Nanobody design against a putative bacterial pterin-4-alpha-carbinolamine dehydratase

Target sequence: MELNQKKCVPCEGGVPKLTAEEIAVLAPKVAAWRVVDHRRLQRRFEFENFVAALAFVNRMADLAEREGHHPDFSVQYSLVDVTIWTHAIGGLSENDFILAAKIDQL

Starting nanobody, numbered sequentially along the chain: QVQLQESGGGLVQAGGSLRLSCAASGSISDIYGLTWYRQAPGKQREWVATMLTYGTILYASSVEGRFTLSRDNAKNTVYLQMNSLKPEDTAVYYCNLRTPYDDYWGQGTQVTVSS

A model of the two together, with the target as the first chain:
């Protein structure tokens, strides 16, 4: 099953952080995202204008609510910077990769 | 406390198969990130495969397509089915359970693949 077809599952700090080896297997599946310090996924999205950027943010918010897993993000006019990590464990879980793959389809 | 026990190792000819088991016992409700490692004589310990939460399975490239990880949810047991075994698969195989706070290891089970 492809990552973008999986469902995020609540972890509430009960799962371990992914290891560097595990991340190395998952990272190519979300190749547009940068793995930072083995603890975060980051991607910048560019849009034609502010309205298009906000429309993306609203679609992302809707997705995040359905998945129960939420990114950090910032908007600078037509640019949206997105950071995904699992706050409860201070690092990356499989949910972070699932959400990244789904955001890639928005 | 969590205890891990590997079983199923042994001697097998190249091209053969073995199934390893890792049983987790003790005061534990879930086994997330249950992982197999192996270590051959004179070599560093090598990651083999991980059973992640909710059925996601990751394999090292050296074993992908030949090894299959599965879980019996009711028994807190993970199985490593090893097919098409090669002499280079010879190693002590260890199971490992990581939690957010602790790291548990089994004692290991020897797998020997003869040519």
């Amino acid at each position: 099953m492809e990552l973008n077809q999986k469902k995020c599952v609540p972890c509430e700090g009960g799962v371990p952080k992914l290891t560097a080896e595990e991340i190395a297997v998952l990272a190519p599946k979300v190749a547009a995202w940068r793995v930072v310090d083995h603890r975060r996924l980051q991607r910048r999205f560019e849009f034609e204008n502010f309205v298009a950027a906000l429309a993306f943010v609203n679609r992302m918010a809707d997705l995040a609510e359905r998945e129960g897993h939420h990114p950090d993000f910032s908007v600078q006019y037509s640019l949206v910077d997105v950071t995904i990590w699992t706050h409860a464990i201070g690092g990356l879980s499989e949910n972070d990769f699932i959400l990244a793959a789904k955001i890639d389809q928005l | 406390q969590v205890q891990l026990q590997e079983s199923g190792g042994g001697l097998v000819q190249a091209g053969g198969s073995l199934r390893l088991s890792c049983a987790a016992s003790g005061s534990i409700s879930d086994i997330y990130g249950l992982t197999w490692y192996r270590q051959a004589p004179g070599k560093q310990r090598e990651w083999v495969a991980t059973m992640l939460t909710y059925g996601t399975i990751l394999y090292a490239s050296s074993v992908e397509g030949r090894f299959t990880l599965s879980r019996d949810n009711a028994k807190n047991t993970v199985y490593l089915q090893m097919n098409s075994l090669k002499p280079e698969d010879t190693a002590v195989y260890y199971c490992n359970l990581r939690t957010p706070y602790d790291d548990y290891w089994g004692q290991g089970t020897q797998v020997t693949v003869s040519s």

All structures and outcomes here are computed, and none comes from a binding measurement.

The first variant carries Thr35Ser in CDR1, where the threonine only grazes the target's Glu22. It scores above the starting design and becomes the best design so far. Serine keeps the hydroxyl, drops a methyl group and is just as marginal a neighbor of Glu22, so the contacts do not explain the gain.

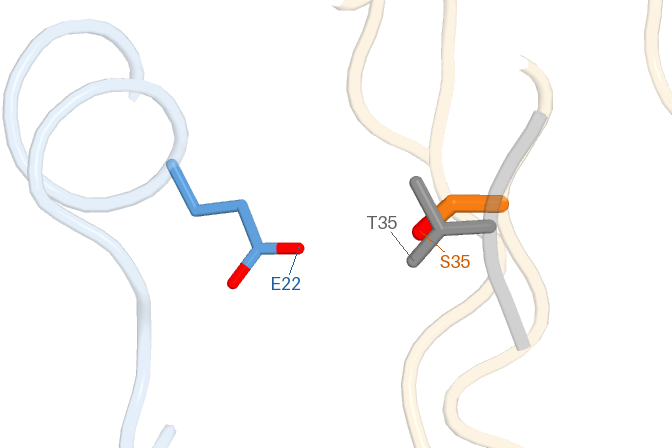
Thr35Ser beside target Glu22, with the old side chain in gray, the new one in orange and target residues in blue. The close-ups each come from a single predicted structure, whose polar contacts are dashed; the discussion ignores those that don't recur across predictions.

Tyr54Lys replaces a CDR2 ring that rests against the target's Val9. The variant is predicted to bind much worse and is dropped. The lysine touches target Val9, Glu94 and Ile98, and its backbone hydrogen-bonds to Glu94. However, the pose shifts, and the binder loses Trp47's contact with target Glu22 and Thr56's hydrogen bond to target Lys6. A long, charged side chain may fit poorly beside these two hydrophobic residues, even with a glutamate nearby.

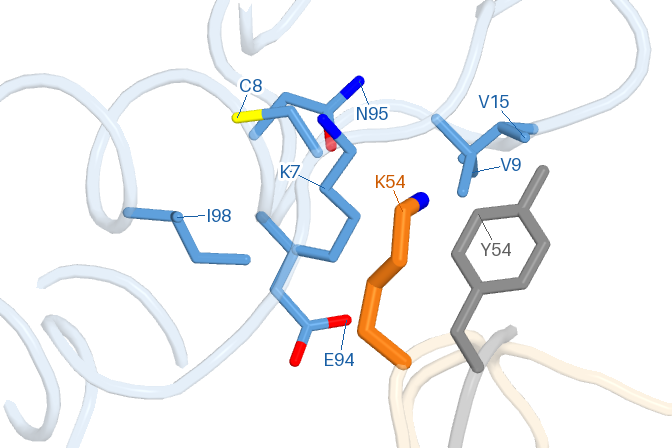
Tyr54Lys among target residues including Val9, Glu94 and Ile98.

Thr50Val and Thr53Lys come together in CDR2. Thr50 both packs against and hydrogen-bonds to the target's Glu22, while Thr53 lies against its Val15. The pair scores far below the best design so far and is not kept. Both new residues retain the packing, but valine has no hydroxyl to bond with Glu22. The binder's Trp47 also leaves Glu22, and its Thr56 trades the bond to target Lys6 for a backbone bond to Glu94. This variant alone cannot divide the cost between the substitutions.

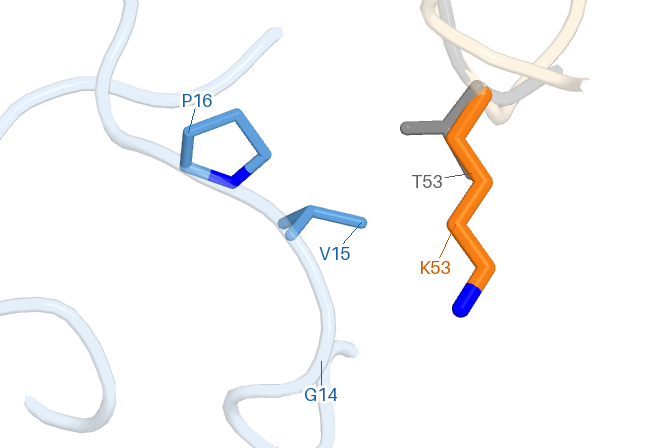
Thr53Lys with target Gly14, Val15 and Pro16.

In CDR3, Arg98Lys changes a residue that forms a salt bridge with target Glu22 and packs against Pro16 and Thr19. The prediction is about level, and arginine stays. The nanobody adopts a different pose, with the lysine against the target's Val25 and Pro28, so the tie does not show that lysine can do the arginine's job.

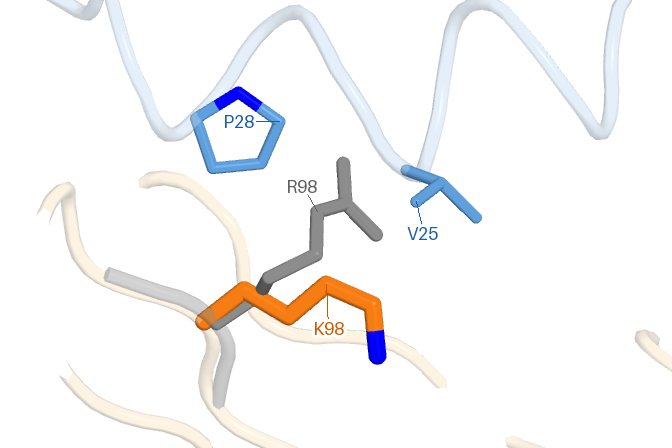
Arg98Lys near target Val25 and Pro28, with the old binder laid onto the new pose.

Ile31Leu alters a CDR1 residue that just brushes the target's Gly14. Predicted binding is essentially unchanged, and the substitution is not adopted. Leucine makes no consistent contact with the target, which suggests that the position contributes little at this stage.

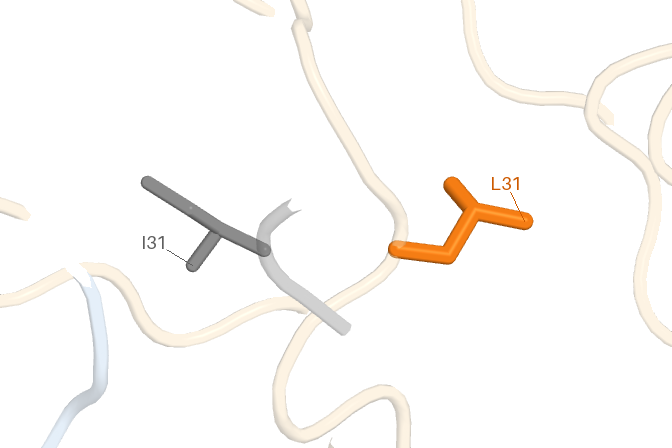
Ile31Leu, with the old binder laid onto the new pose and no target residue close enough to draw.

Thr56Lys replaces a CDR2 threonine that hydrogen-bonds to the target's Lys6 and Glu94 and also packs against Glu94. The variant comes out far behind in the prediction and is discarded. It has no reliable pose from which to read contacts. Plausibly, a short hydroxyl side chain can serve both charged partners, whereas lysine is too long and brings a positive charge close to Lys6.

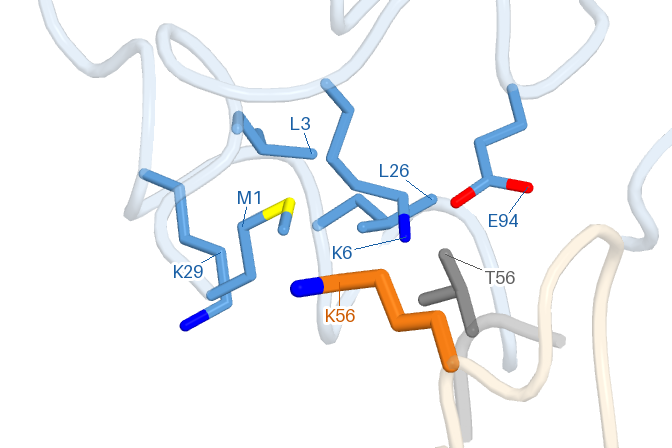
Thr56Lys with target residues including Leu3, Lys6 and Glu94.

Thr50Val is now tried alone, at the CDR2 position that packs against and hydrogen-bonds to target Glu22. It is predicted to impair binding, so threonine remains. Valine keeps the packing without the bond. Binder Tyr54 and Thr56 gain backbone bonds to target Glu94, but the Trp47 contact with Glu22 and the Thr56 bond to Lys6 disappear. Valine is nearly threonine's shape, so the missing hydroxyl is the likely cause. The earlier pair fell further, suggesting that Thr53Lys added a cost of its own.

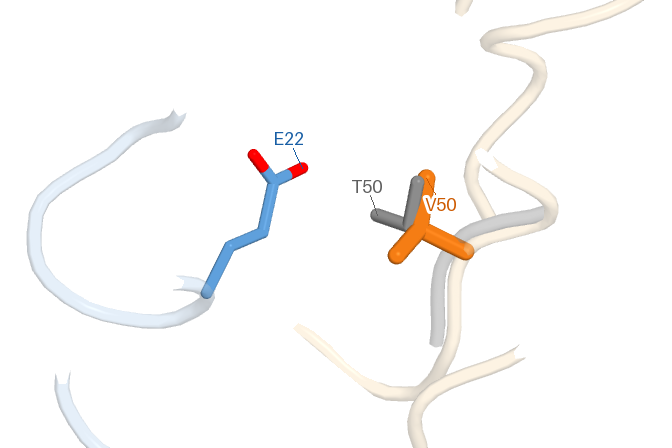
Thr50Val next to target Glu22.

Tyr54Ala reduces the CDR2 ring that lies on target Val9 to a methyl group. This variant comes out ahead in the prediction and is the new best design so far. Alanine packs against target Glu94, and the backbones of binder residues 53, 54 and 56 all hydrogen-bond to that glutamate. Thr56 gives up its bond to target Lys6, and Arg98 its contact with target Pro16. A small side chain probably lets the loop settle around Glu94, without the bulk of tyrosine or the length and charge of lysine.

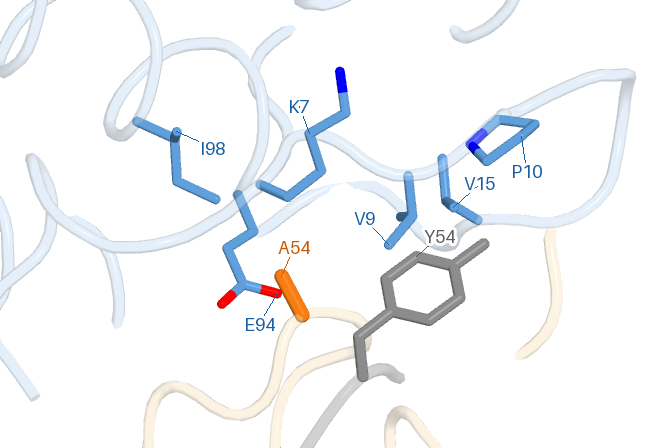
Tyr54Ala with target residues including Val9, Glu94 and Ile98.

The next variant combines Gly33Asn in CDR1 with Pro100Met in CDR3. Gly33 hardly reaches the target's Pro16, and Pro100 sits against its Gly14 and Val15. Together they are predicted to improve binding, and both are carried forward. Asn33 packs against Pro16, while Met100 keeps Gly14 and reaches Ala88 and Ile89 in a target helix. The binder's Ile31 now also meets target Val9 and Val15. The wider, mostly nonpolar contact may account for the gain, though neither substitution can be credited separately.

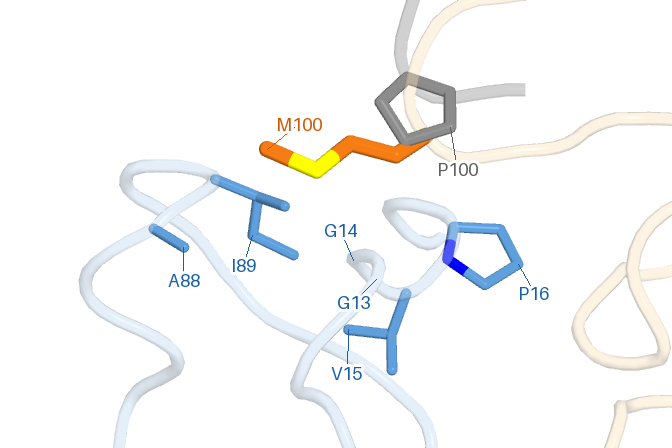
Pro100Met with target residues including Gly14, Ala88 and Ile89.

Gly55Ser adds a side chain in CDR2 where glycine sits at the fringe of the target's Lys6 and Glu94. It scores below the best design so far and is set aside. Serine engages these residues no more than glycine does, and the binder's Thr53 loses a contact with target Val9. The loop may depend on a backbone shape that glycine adopts most easily.

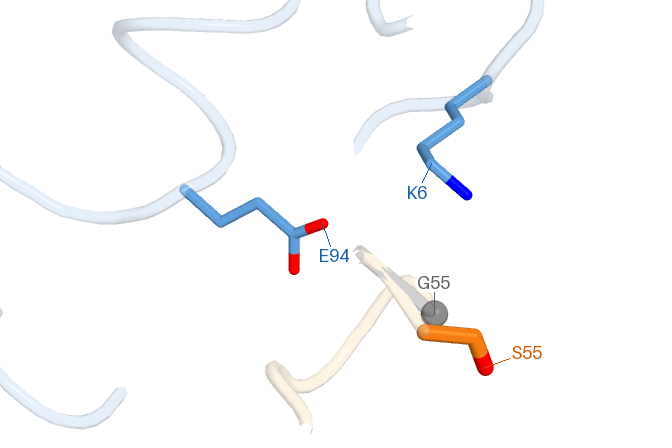
Gly55Ser near target Lys6 and Glu94.

Tyr32Phe removes the hydroxyl from a CDR1 residue in only glancing contact with target Pro16. The two designs score about the same, and tyrosine is retained. Phenylalanine is equally peripheral, so the hydroxyl appears to matter little to the interface.

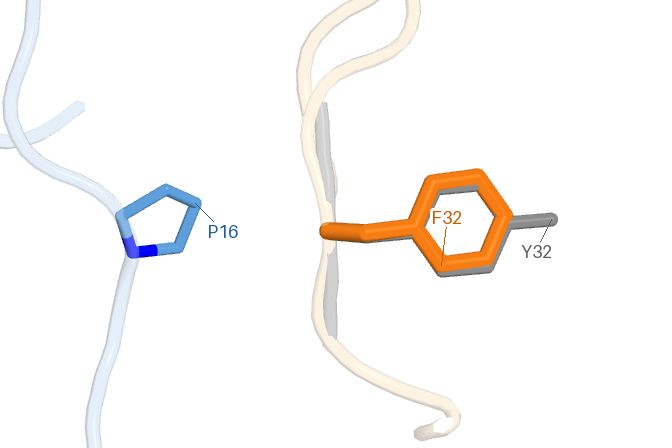
Tyr32Phe near target Pro16.

With Leu52Arg, the change falls on a CDR2 leucine packed against the target's Leu18 and Glu94. The variant is predicted to bind far worse, and leucine stays. Arginine keeps both contacts, adds salt bridges to target Glu22 and Glu94, and hydrogen-bonds to the backbone of Pro16. Meanwhile, binder Ile31 and Thr53 come off target Val9, and Thr53 loses its backbone bond to Glu94. The new charge pairs probably do not repay the cost of burying a large polar group and disturbing its neighbors.

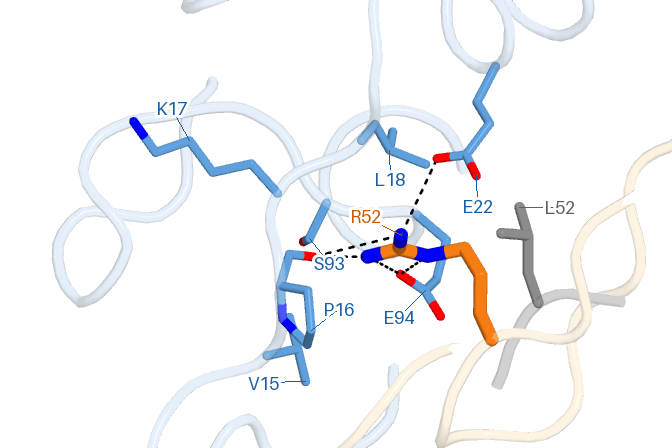
Leu52Arg among target residues including Pro16, Leu18, Glu22 and Glu94.

Thr50Ile is paired with Thr99His. Thr50 in CDR2 holds target Glu22 by packing and a hydrogen bond, while Thr99 in CDR3 scarcely touches target Pro16. The combination scores far below the best design so far and is dropped. His99 hydrogen-bonds to the target backbone at Gly13 and Gly14 and, along with binder Thr53, packs against Pro16. Ile50 touches Glu22 but cannot bond to it, and the binder loses the contacts of Ile31 with Val9 and Val15 and of Trp47 with Glu22. The valine result makes position 50 a likely contributor, but histidine's own effect is unresolved.

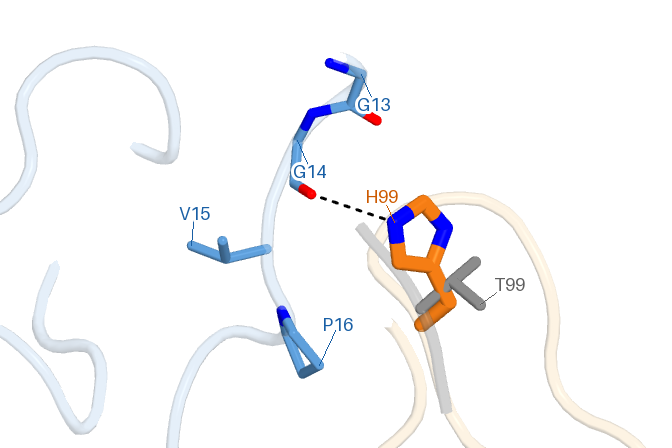
Thr99His with target Gly13, Gly14, Val15 and Pro16.

Thr99Leu puts a hydrophobic residue at the same CDR3 position, on the edge of target Pro16. It makes no clear difference to the prediction and is not taken up. Leucine also only skims Pro16, so its extra nonpolar surface seems to go unused.

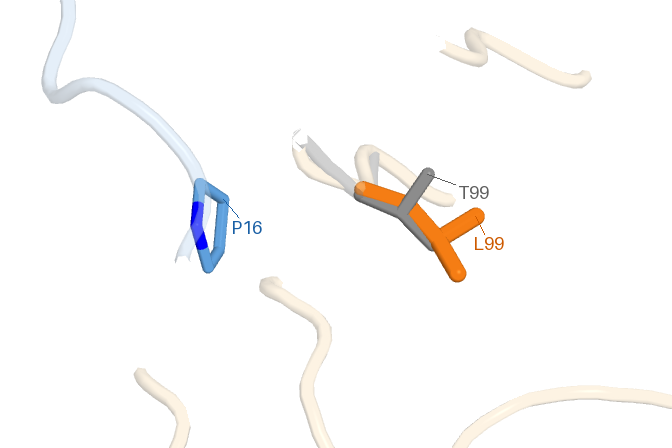
Thr99Leu near target Pro16.

Gly55Gln returns to the CDR2 glycine that lightly touches target Lys6 and Glu94. It is predicted to impair binding severely, and glycine is kept. Glutamine only brushes the target's Met1 and Lys6. Binder Thr56 regains its bond to Lys6 and its packing on Glu94, and Arg98 returns to Pro16, but Ile31 and Thr53 both leave Val9, and Ile31 also leaves Val15. As with serine, a side chain here seems to unsettle the loop, and the larger one costs more.

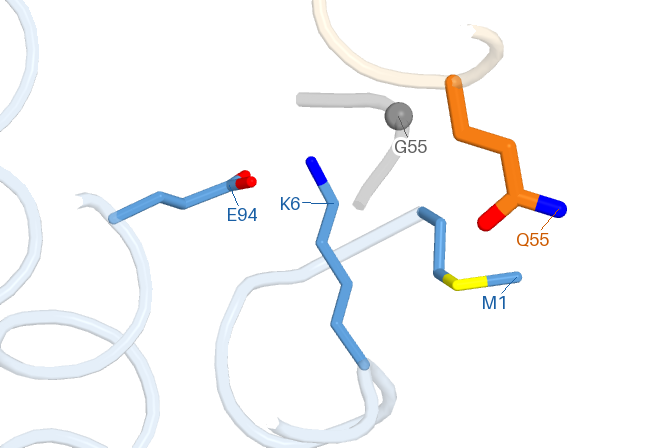
Gly55Gln with target Met1, Lys6 and Glu94.

Leu52Ile and Arg98Asp change the CDR2 leucine lying against target Leu18 and Glu94 and the CDR3 arginine salt-bridged to target Glu22. The prediction puts this variant far behind, and neither substitution is kept. No dependable pose emerges. Aspartate would face Glu22 with a like charge, which is a plausible cause, but isoleucine's different branching could also contribute.

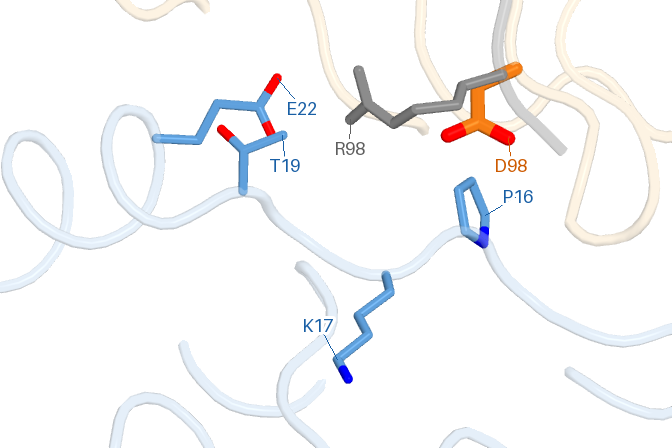
Arg98Asp with target Pro16, Lys17, Thr19 and Glu22, the variant laid onto the earlier design's pose.

Thr50Asn swaps one polar residue for another at the CDR2 position that bonds to and packs against target Glu22. It scores well below the best design so far, a large drop that leaves threonine in place. Asparagine keeps the hydrogen bond but loses the packing. The binder's Trp47 also parts from Glu22, and its Ile31 from target Val9 and Val15. Taken with valine and isoleucine, this suggests that the position needs both threonine's hydroxyl and its compact, branched shape.

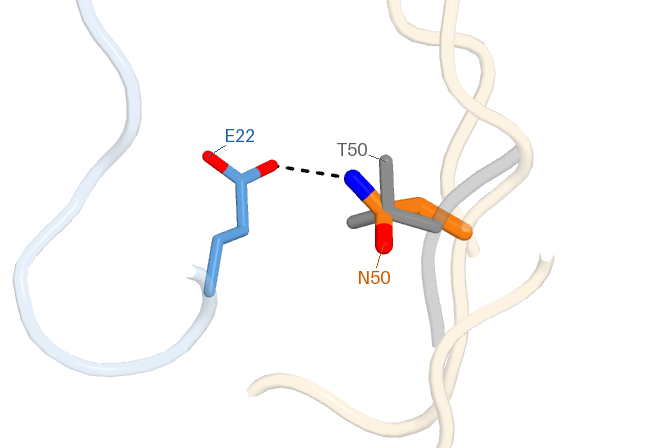
Thr50Asn next to target Glu22.

Ala54Leu comes with Thr99Asp. Ala54 in CDR2 packs against target Glu94 and bonds to it through the backbone, while Thr99 in CDR3 is barely within reach of target Pro16. The variant is predicted to bind much worse and is not adopted. Leu54 keeps the Glu94 contacts and adds packing on target Val9 and a backbone bond to Lys6, while Asp99 stays peripheral. Binder Thr53 moves from Val9 to Pro16, and Ile31 loses Val9 and Val15. Leucine may crowd its neighbors off Val9, consistent with a preference for a small residue at 54, but the aspartate's share is unknown.

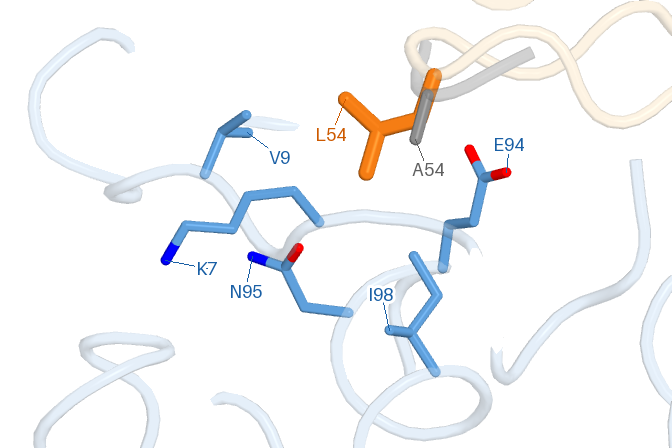
Ala54Leu with target residues including Val9, Glu94 and Ile98.

The best design overall carries Gly33Asn, Thr35Ser, Tyr54Ala and Pro100Met. It scores far above the starting design, and its predicted interface is confident.

Final sequence: QVQLQESGGGLVQAGGSLRLSCAASGSISDIYNLSWYRQAPGKQREWVATMLTAGTILYASSVEGRFTLSRDNAKNTVYLQMNSLKPEDTAVYYCNLRTMYDDYWGQGTQVTVSS

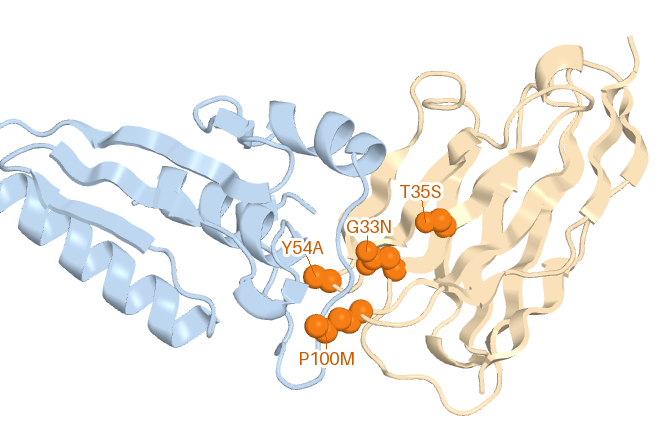
The final complex, with the target in pale blue, the binder in pale orange and the side chains that differ from the start as orange spheres.

The predictions favor a binder built around two helical glutamates of the target. At Glu22 they favor threonine at binder position 50, for both packing and a hydrogen bond, with a salt bridge from Arg98. Framework Trp47 and CDR2 Leu58, neither of which was varied, cover that glutamate and the nearby Glu21, Val25 and Leu26. At Glu94 they favor backbone hydrogen bonds from a compact CDR2, with a small alanine at 54, glycine at 55 and a short hydroxyl side chain at 56. Leucine at 52 supplies nonpolar packing against target Leu18.

Around this core, the favored design lays Ile31 on the target's Val9 and Val15 and Thr53 on Val9. Asn33 on target Pro16 and Met100 against Gly14, Ala88 and Ile89 are supported as a pair. Serine is preferred at 35 for no evident reason, while phenylalanine at 32 and leucine at 99 are tolerated without benefit.

The predictions argue against replacing Thr50, adding a side chain at 55, or placing long, positively charged residues at 52, 54 or 56 despite the nearby glutamates. An acidic residue at 98 is also suspect, though it was tried only in a pair. Extra bonds from one side chain tend not to pay when its neighbors lose their hold on the target.